User: The target is a RidA family protein from Flavobacterium sp., and the binder is a nanobody. These are the starting sequences.
Target: MSNRKFITTGVNIPKTSAPISQAVVAGNYCHISGQISVDSEGKFIDGTIEEQTELAFNNLLAVLKKTGFSINEIVFIDIAFTNLKDLEFVNPYFDSLFEVARKPARTIYQAAALPAGAKIKVMAIAIKDNI
Nanobody: EVQLVESGGGLVQAGGSLRLSCAASGRSISRYFMGWFRQAPGKERTFVARIIGTVGWTYYADSVKGRFTISRDNAKNTVYLQMNSLKPEDTAIYYCAAKSFFSRSRGYEYWGQGTQVTVSS
Which part of the target does the nanobody use?

Expert: In the predicted complex it sits on a mostly helical surface. One stretch runs from Glu50 to Lys65 and another from Glu88 to Leu97, with loop residues such as Ser70, Phe98 and Glu99 beside them. The surface mixes greasy patches (Leu61, Leu64, Ile71, Tyr93, Leu97) with acidic residues and exposed backbone. CDR2 covers Asn58 to Ile71 and reaches Leu97; CDR3 lies along Glu50 to Glu54 and Glu88 to Tyr93. Structures and outcomes alike are computed, inferred from how a structure prediction model scores the interface, not measured. Numbers run sequentially along each chain, not by an antibody scheme.

User: Start with CDR2. What does histidine in place of Tyr59 do?

Expert: This mutation is predicted to destabilize the complex, so the parent sequence stays as it is. Tyr59 packs on the target's Ile71 and Glu99, and its side chain hydrogen-bonds to the backbone of Leu97. The model finds no reliable placement for His59. Histidine is smaller and more polar, which probably suits this partly greasy spot less well.

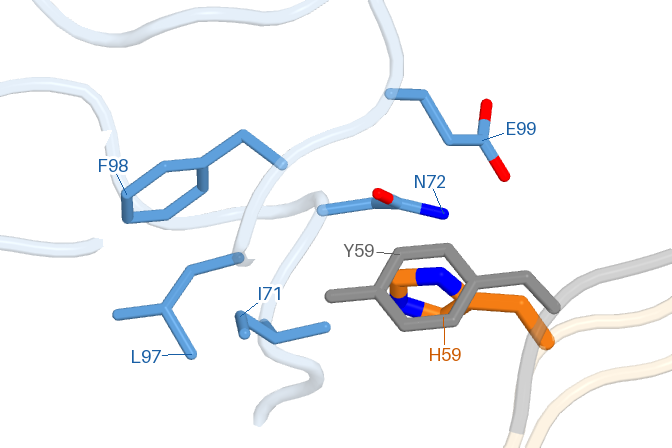
Histidine in place of Tyr59, with the old side chain gray, the new one orange and target residues Ile71, Asn72, Leu97, Phe98 and Glu99 blue. Here and below, any dashes link polar atoms that lie close in one sampled model; only those that persist from model to model count as bonds in the text.

User: Next, a triple variant: threonine in place of Ile52, arginine in place of Gly56 and methionine in place of Phe101.

Expert: It ranks worse than the parent sequence and is not kept. The binder also shifts to a different pose. Ile52 packs on the target's Leu97, whereas Thr52 meets Glu54 instead. Met101 keeps Glu54 but exchanges Tyr93 for Leu55 and Asn58, and Arg56 finds no lasting partner. With three mutations and a moved binder, no single one can be blamed.

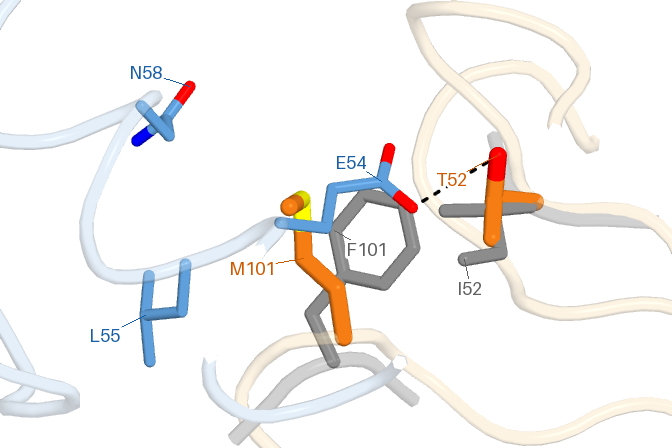
Methionine in place of Phe101 and threonine in place of Ile52, near target residues Glu54, Leu55 and Asn58, with the old binder laid onto the new pose.

User: What about valine in place of Phe33, arginine in place of Phe102 and valine in place of Arg104?

Expert: By the model, this variant is much less likely to bind, and the parent sequence is unchanged. Phe33 in CDR1 packs on the target's Tyr93 and Ser96, and Phe102 on Glu50, Thr53, Glu54 and Tyr93. Arg104 packs on Pro92 and hydrogen-bonds to the backbone of Glu88. None of the replacements is placed with confidence. Losing two aromatic rings and a charge together plausibly strips away too much, but their shares can't be separated.

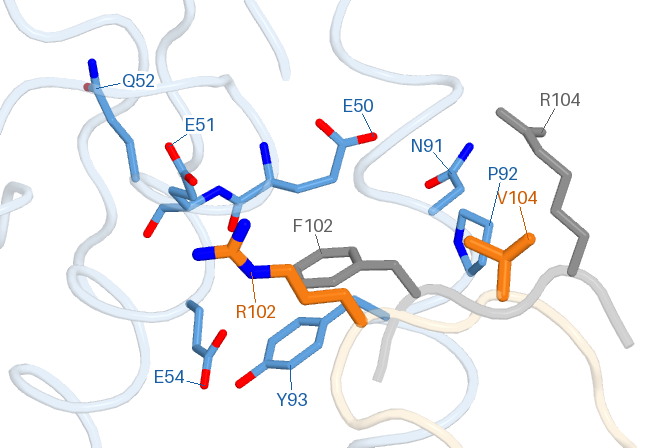
Arginine in place of Phe102 and valine in place of Arg104, laid onto the earlier design's pose, with target residues Glu50, Glu51, Gln52, Glu54, Asn91, Pro92 and Tyr93.

User: And leucine in place of Phe101 alone?

Expert: The variant scores above the parent sequence, so Leu101 is carried forward. Phe101 packs on the target's Glu54 and Tyr93, and Leu101 touches the same two residues. The contacts therefore don't explain the gain; they show only that this spot needs no aromatic ring.

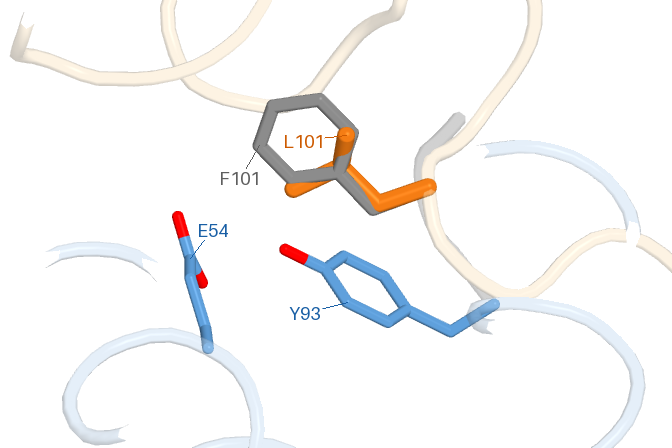
Leucine in place of Phe101, beside target residues Glu54 and Tyr93.

User: With Leu101 in the parent sequence, how does tyrosine in place of Trp57 fare?

Expert: Predicted binding is about the same, and Trp57 stays. Trp57 packs across the target's Leu61, Leu64, Lys65, Ser70 and Ile71, with a side-chain hydrogen bond to the backbone of Leu61. Tyr57 keeps most of that packing and bonds to the backbone of Ile71 instead. One large aromatic ring seems able to stand in for the other.

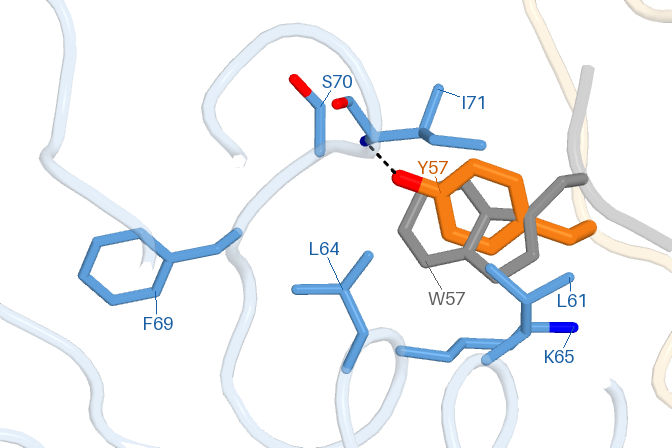
Tyrosine in place of Trp57, among target residues Leu61, Leu64, Lys65, Phe69, Ser70 and Ile71.

User: Back at position 101, what about tryptophan in place of Leu101?

Expert: The complex is predicted to be strongly destabilized, and Leu101 remains. Leucine's packing on the target's Glu54 and Tyr93 gives way to a tryptophan the model can't place with confidence. The likely reason is bulk: a side chain this large may not fit where leucine does.

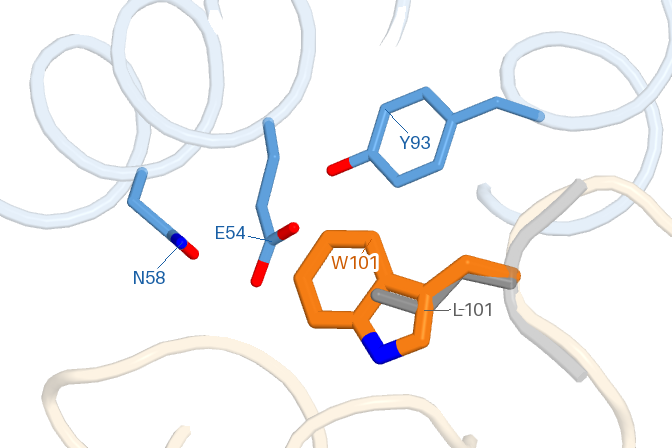
Tryptophan in place of Leu101, near target residues Glu54, Asn58 and Tyr93.

User: Now two CDR2 mutations together: valine in place of Ile52 and glycine in place of Thr54.

Expert: This variant is predicted to bind far better, and both mutations join the parent sequence. Val52 still packs on the target's Leu97, as Ile52 does. Thr54 makes only slight contact with Asn58, while Gly54 hydrogen-bonds to it through its own backbone. Without a side chain, glycine may let the loop sit closer, though the pair was not tested separately.

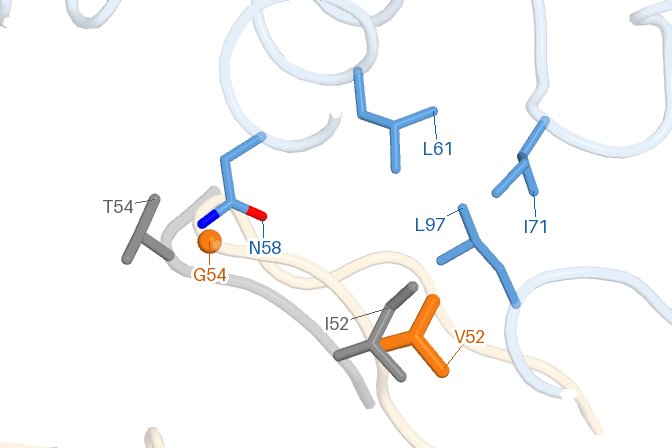
Valine in place of Ile52 and glycine in place of Thr54, with target residues Asn58, Leu61, Ile71 and Leu97.

User: On that sequence, what happens with isoleucine in place of Gly56, tyrosine in place of Leu101 and tyrosine in place of Arg104?

Expert: It ranks far worse, and none of the three is kept. Gly56 offers a backbone hydrogen bond to the target's Lys65, Leu101 packs on Glu54 and Tyr93, and Arg104 holds Pro92 and the backbone of Glu88. All three new side chains lack a confident position. Added bulk at 56 and 101 and the lost charge at 104 are all possible causes.

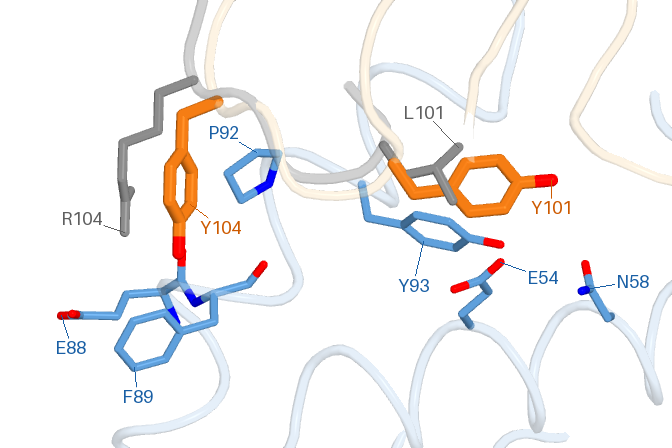
Tyrosine in place of both Arg104 and Leu101, laid onto the earlier design's pose, with target residues Glu54, Asn58, Glu88, Phe89, Pro92 and Tyr93.

User: Consider tyrosine in place of Arg50, on its own.

Expert: By the model, the variant is far less likely to bind, so Arg50 stays. Its side chain hydrogen-bonds to the backbone of the target's Ser96 and Phe98; Tyr50 only grazes Ser96 and Leu97. Tyrosine has no charge and fewer hydrogen-bonding groups, so it probably can't replace those bonds.

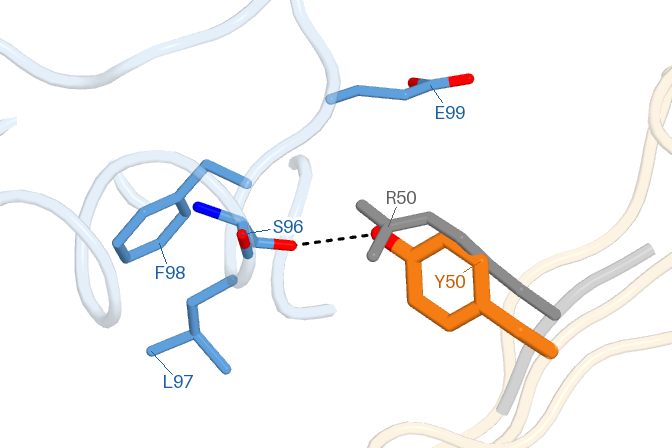
Tyrosine in place of Arg50, beside target residues Ser96, Leu97, Phe98 and Glu99.

User: Does asparagine in place of Arg50 do any differently, combined with tyrosine in place of Trp57 and leucine in place of Arg104?

Expert: The combination scores far below the parent sequence and is dropped. Asn50 has no stable contact with the target, so the bonds to Ser96 and Phe98 disappear. Tyr57 keeps the packing of Trp57, and Leu104 still touches Pro92 but loses the bond to the backbone of Glu88. The shorter, uncharged residue at 50 is a likely contributor, though not an isolated one.

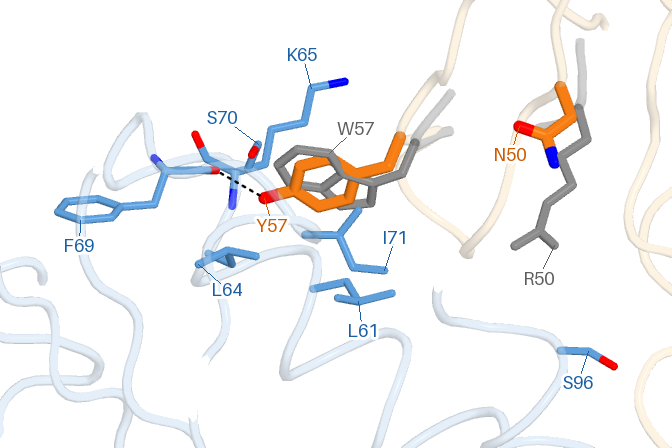
Tyrosine in place of Trp57 and asparagine in place of Arg50, with target residues Leu61, Leu64, Lys65, Phe69, Ser70, Ile71 and Ser96.

User: Phe102 lies near two glutamates. What does lysine in its place do?

Expert: It is predicted to destabilize the complex severely, and Phe102 is retained. The ring packs on the target's Glu50, Thr53, Glu54 and Tyr93, whereas Lys102 has no dependable placement. Charge alone might favor lysine beside glutamates, so the aromatic packing probably matters more here.

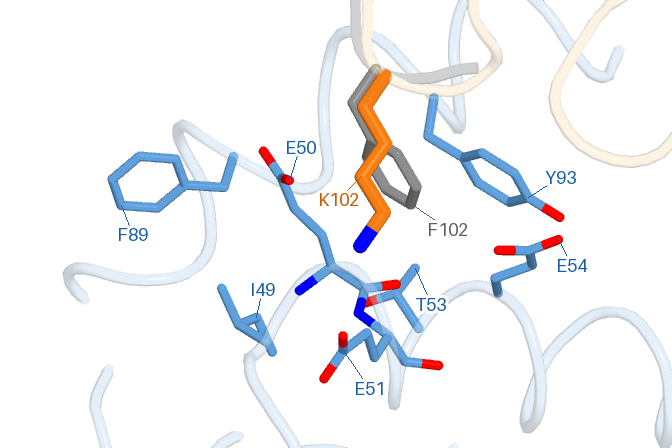
Lysine in place of Phe102, laid onto the earlier design's pose, with target residues Ile49, Glu50, Glu51, Thr53, Glu54, Phe89 and Tyr93.

User: Another triple: phenylalanine in place of Trp57, lysine in place of Arg104 and aspartate in place of Glu109.

Expert: The variant ranks better, and all three mutations are carried forward. Phe57 gives up the hydrogen bond to the backbone of the target's Leu61 but keeps all of Trp57's packing. Lys104 still packs on Pro92 without the bond to Glu88's backbone. Residue 109 has no steady target contact before or after. Keeping an aromatic ring at 57 and a positive charge at 104 may explain why the changes are tolerated; which one helps is unresolved.

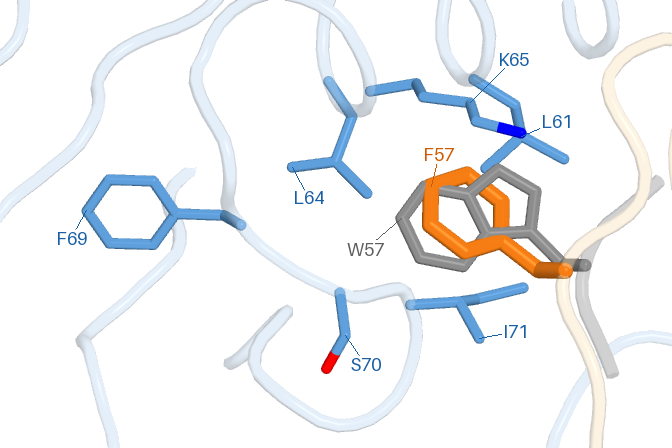
Phenylalanine in place of Trp57, among target residues Leu61, Leu64, Lys65, Phe69, Ser70 and Ile71.

User: From this new parent sequence, try tryptophan in place of Arg50 with leucine in place of Lys104.

Expert: Predicted binding is far worse, and neither mutation is kept. Trp50 packs on the target's Ser96 but makes none of arginine's hydrogen bonds to the backbone of Ser96 and Phe98. Leu104 keeps the contact with Pro92. The lost bonds at 50 are the clearest change, although the lost charge at 104 may also count.

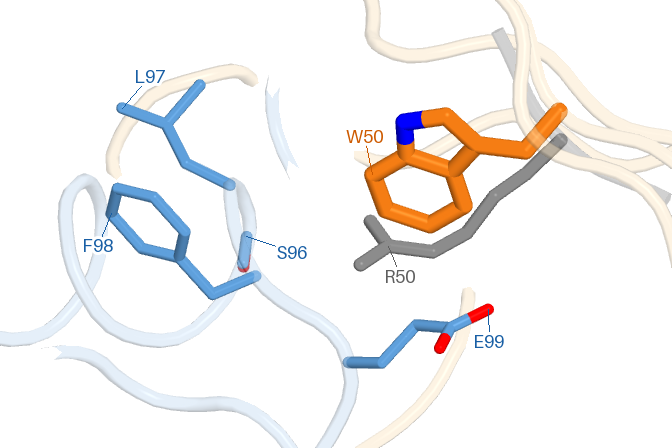
Tryptophan in place of Arg50, beside target residues Ser96, Leu97, Phe98 and Glu99.

User: How about proline in place of Phe102?

Expert: The model ranks it far worse, so Phe102 stays. Phenylalanine packs on the target's Glu50, Thr53 and Tyr93; Pro102 can't be placed with confidence. Proline is smaller and has no aromatic ring, so it probably can't cover the same surface.

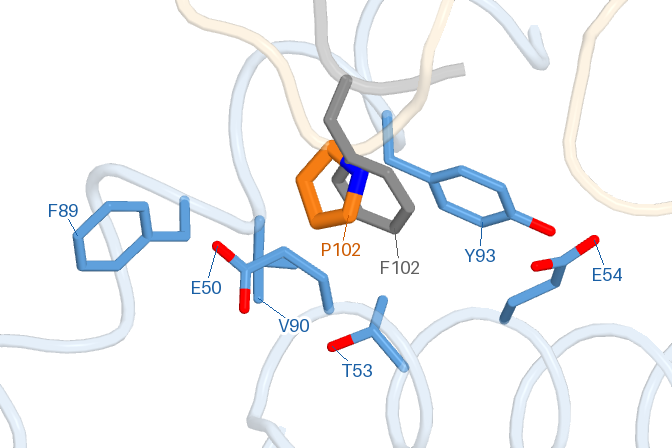
Proline in place of Phe102, near target residues Glu50, Thr53, Glu54, Phe89, Val90 and Tyr93.

User: And leucine in place of Phe33, alanine in place of Gly54 and arginine in place of Phe102?

Expert: This variant is much less likely to bind, by the model, and is set aside. Phe33 packs on the target's Tyr93, Ser96 and Leu97, Gly54 makes its backbone bond to Asn58, and Phe102 covers Glu50, Thr53 and Tyr93. Confidence in all three replacements is lacking. Loss of the ring at 102 is a plausible factor, but the effects of Leu33 and Ala54 stay hidden.

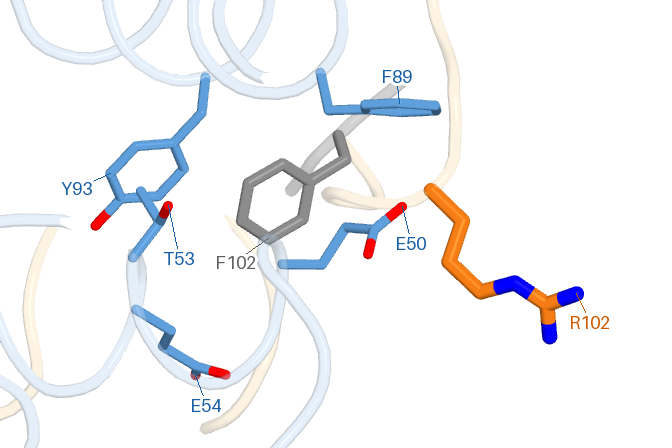
Arginine in place of Phe102, with target residues Glu50, Thr53, Glu54, Phe89 and Tyr93.

User: What if position 102 stays aromatic: tryptophan in place of Phe102, plus glycine in place of Val55 and arginine in place of Tyr59?

Expert: The complex is again predicted to be greatly destabilized, and the parent sequence stands. Val55 packs on the target's Leu61, Ala62 and Lys65, while Tyr59 covers Ile71, Asn72, Leu97, Phe98 and Glu99. Neither they nor Phe102 has a confidently placed successor. Removing greasy surface at 55 and 59 may well hurt, so this says little about Trp102 by itself.

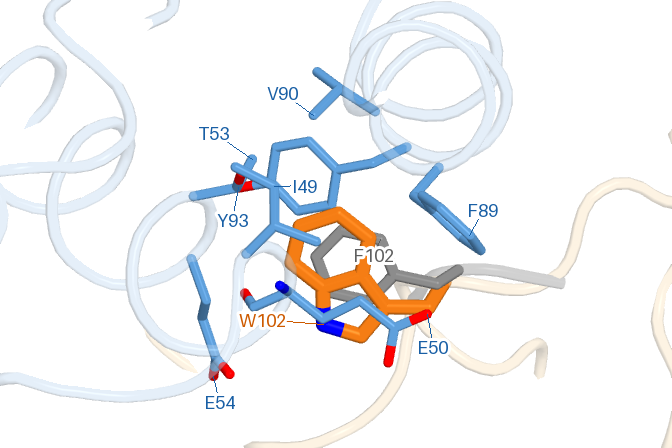
Tryptophan in place of Phe102, laid onto the earlier design's pose, with target residues Ile49, Glu50, Thr53, Glu54, Phe89, Val90 and Tyr93.

User: Finally, histidine in place of Arg50, lysine in place of Phe102 and leucine in place of Ser103?

Expert: It scores far below the parent sequence, and nothing is carried forward. Arg50's bonds to the backbone of the target's Ser96 and Phe98 and the packing of Phe102 both lose their confident replacements. Ser103 only brushes Pro92, and Leu103 is not placed reliably either. Lysine at 102 fares badly alone, so it probably contributes here; the other two can't be judged.

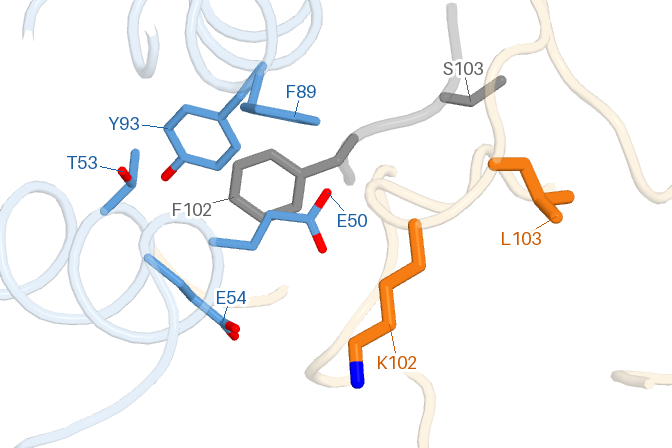
Lysine in place of Phe102 and leucine in place of Ser103, laid onto the earlier design's pose, with target residues Glu50, Thr53, Glu54, Phe89 and Tyr93.

User: Which sequence is best overall?

Expert: The best is the parent sequence as it now stands, with Val52, Gly54, Phe57, Leu101, Lys104 and Asp109. It is predicted to bind far better than the starting nanobody.
Final nanobody: EVQLVESGGGLVQAGGSLRLSCAASGRSISRYFMGWFRQAPGKERTFVARIVGGVGFTYYADSVKGRFTISRDNAKNTVYLQMNSLKPEDTAIYYCAAKSLFSKSRGYDYWGQGTQVTVSS

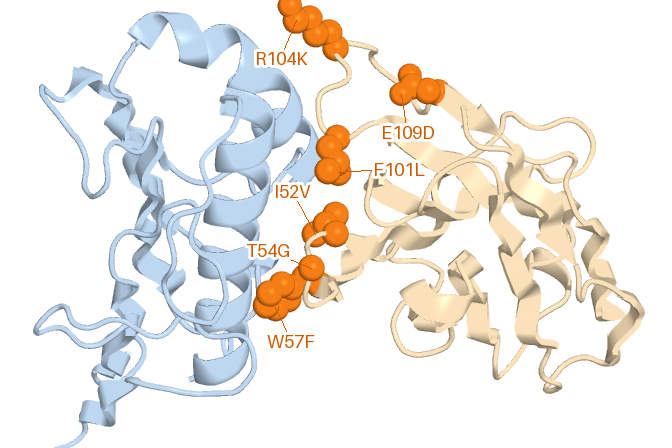
The whole final complex, with the target pale blue, the binder pale orange and the side chains that differ from the start as orange spheres.

User: So what does this target want from a binder?

Expert: The predictions favor arginine at 50, bonding to the exposed backbone of the target's Ser96 and Phe98; every replacement ranks far worse, though only tyrosine was tested alone. They also favor phenylalanine at 102 against Glu50, Thr53 and Tyr93. Lysine and proline each fail there alone, and tryptophan remains unclear.

Position 57 wants a broad aromatic side chain over Leu61, Leu64 and Ile71, and more than one will do. At 101, leucine beside Glu54 and Tyr93 is favored, and tryptophan is best avoided. Tyrosine at 59 is preferred to histidine.

Other lessons are looser because mutations came together. Small residues suit 52 and 54 as a pair, with valine on Leu97 and glycine's backbone meeting Asn58. Position 104 accepts arginine or lysine near Pro92, while uncharged replacements appear only in variants that rank far worse. Keeping Phe33, Val55 and Gly56 is the cautious choice. Arg31, which pairs with Glu54 in the final model, and Lys99, which bonds to Ser96, were never varied, so their importance is open.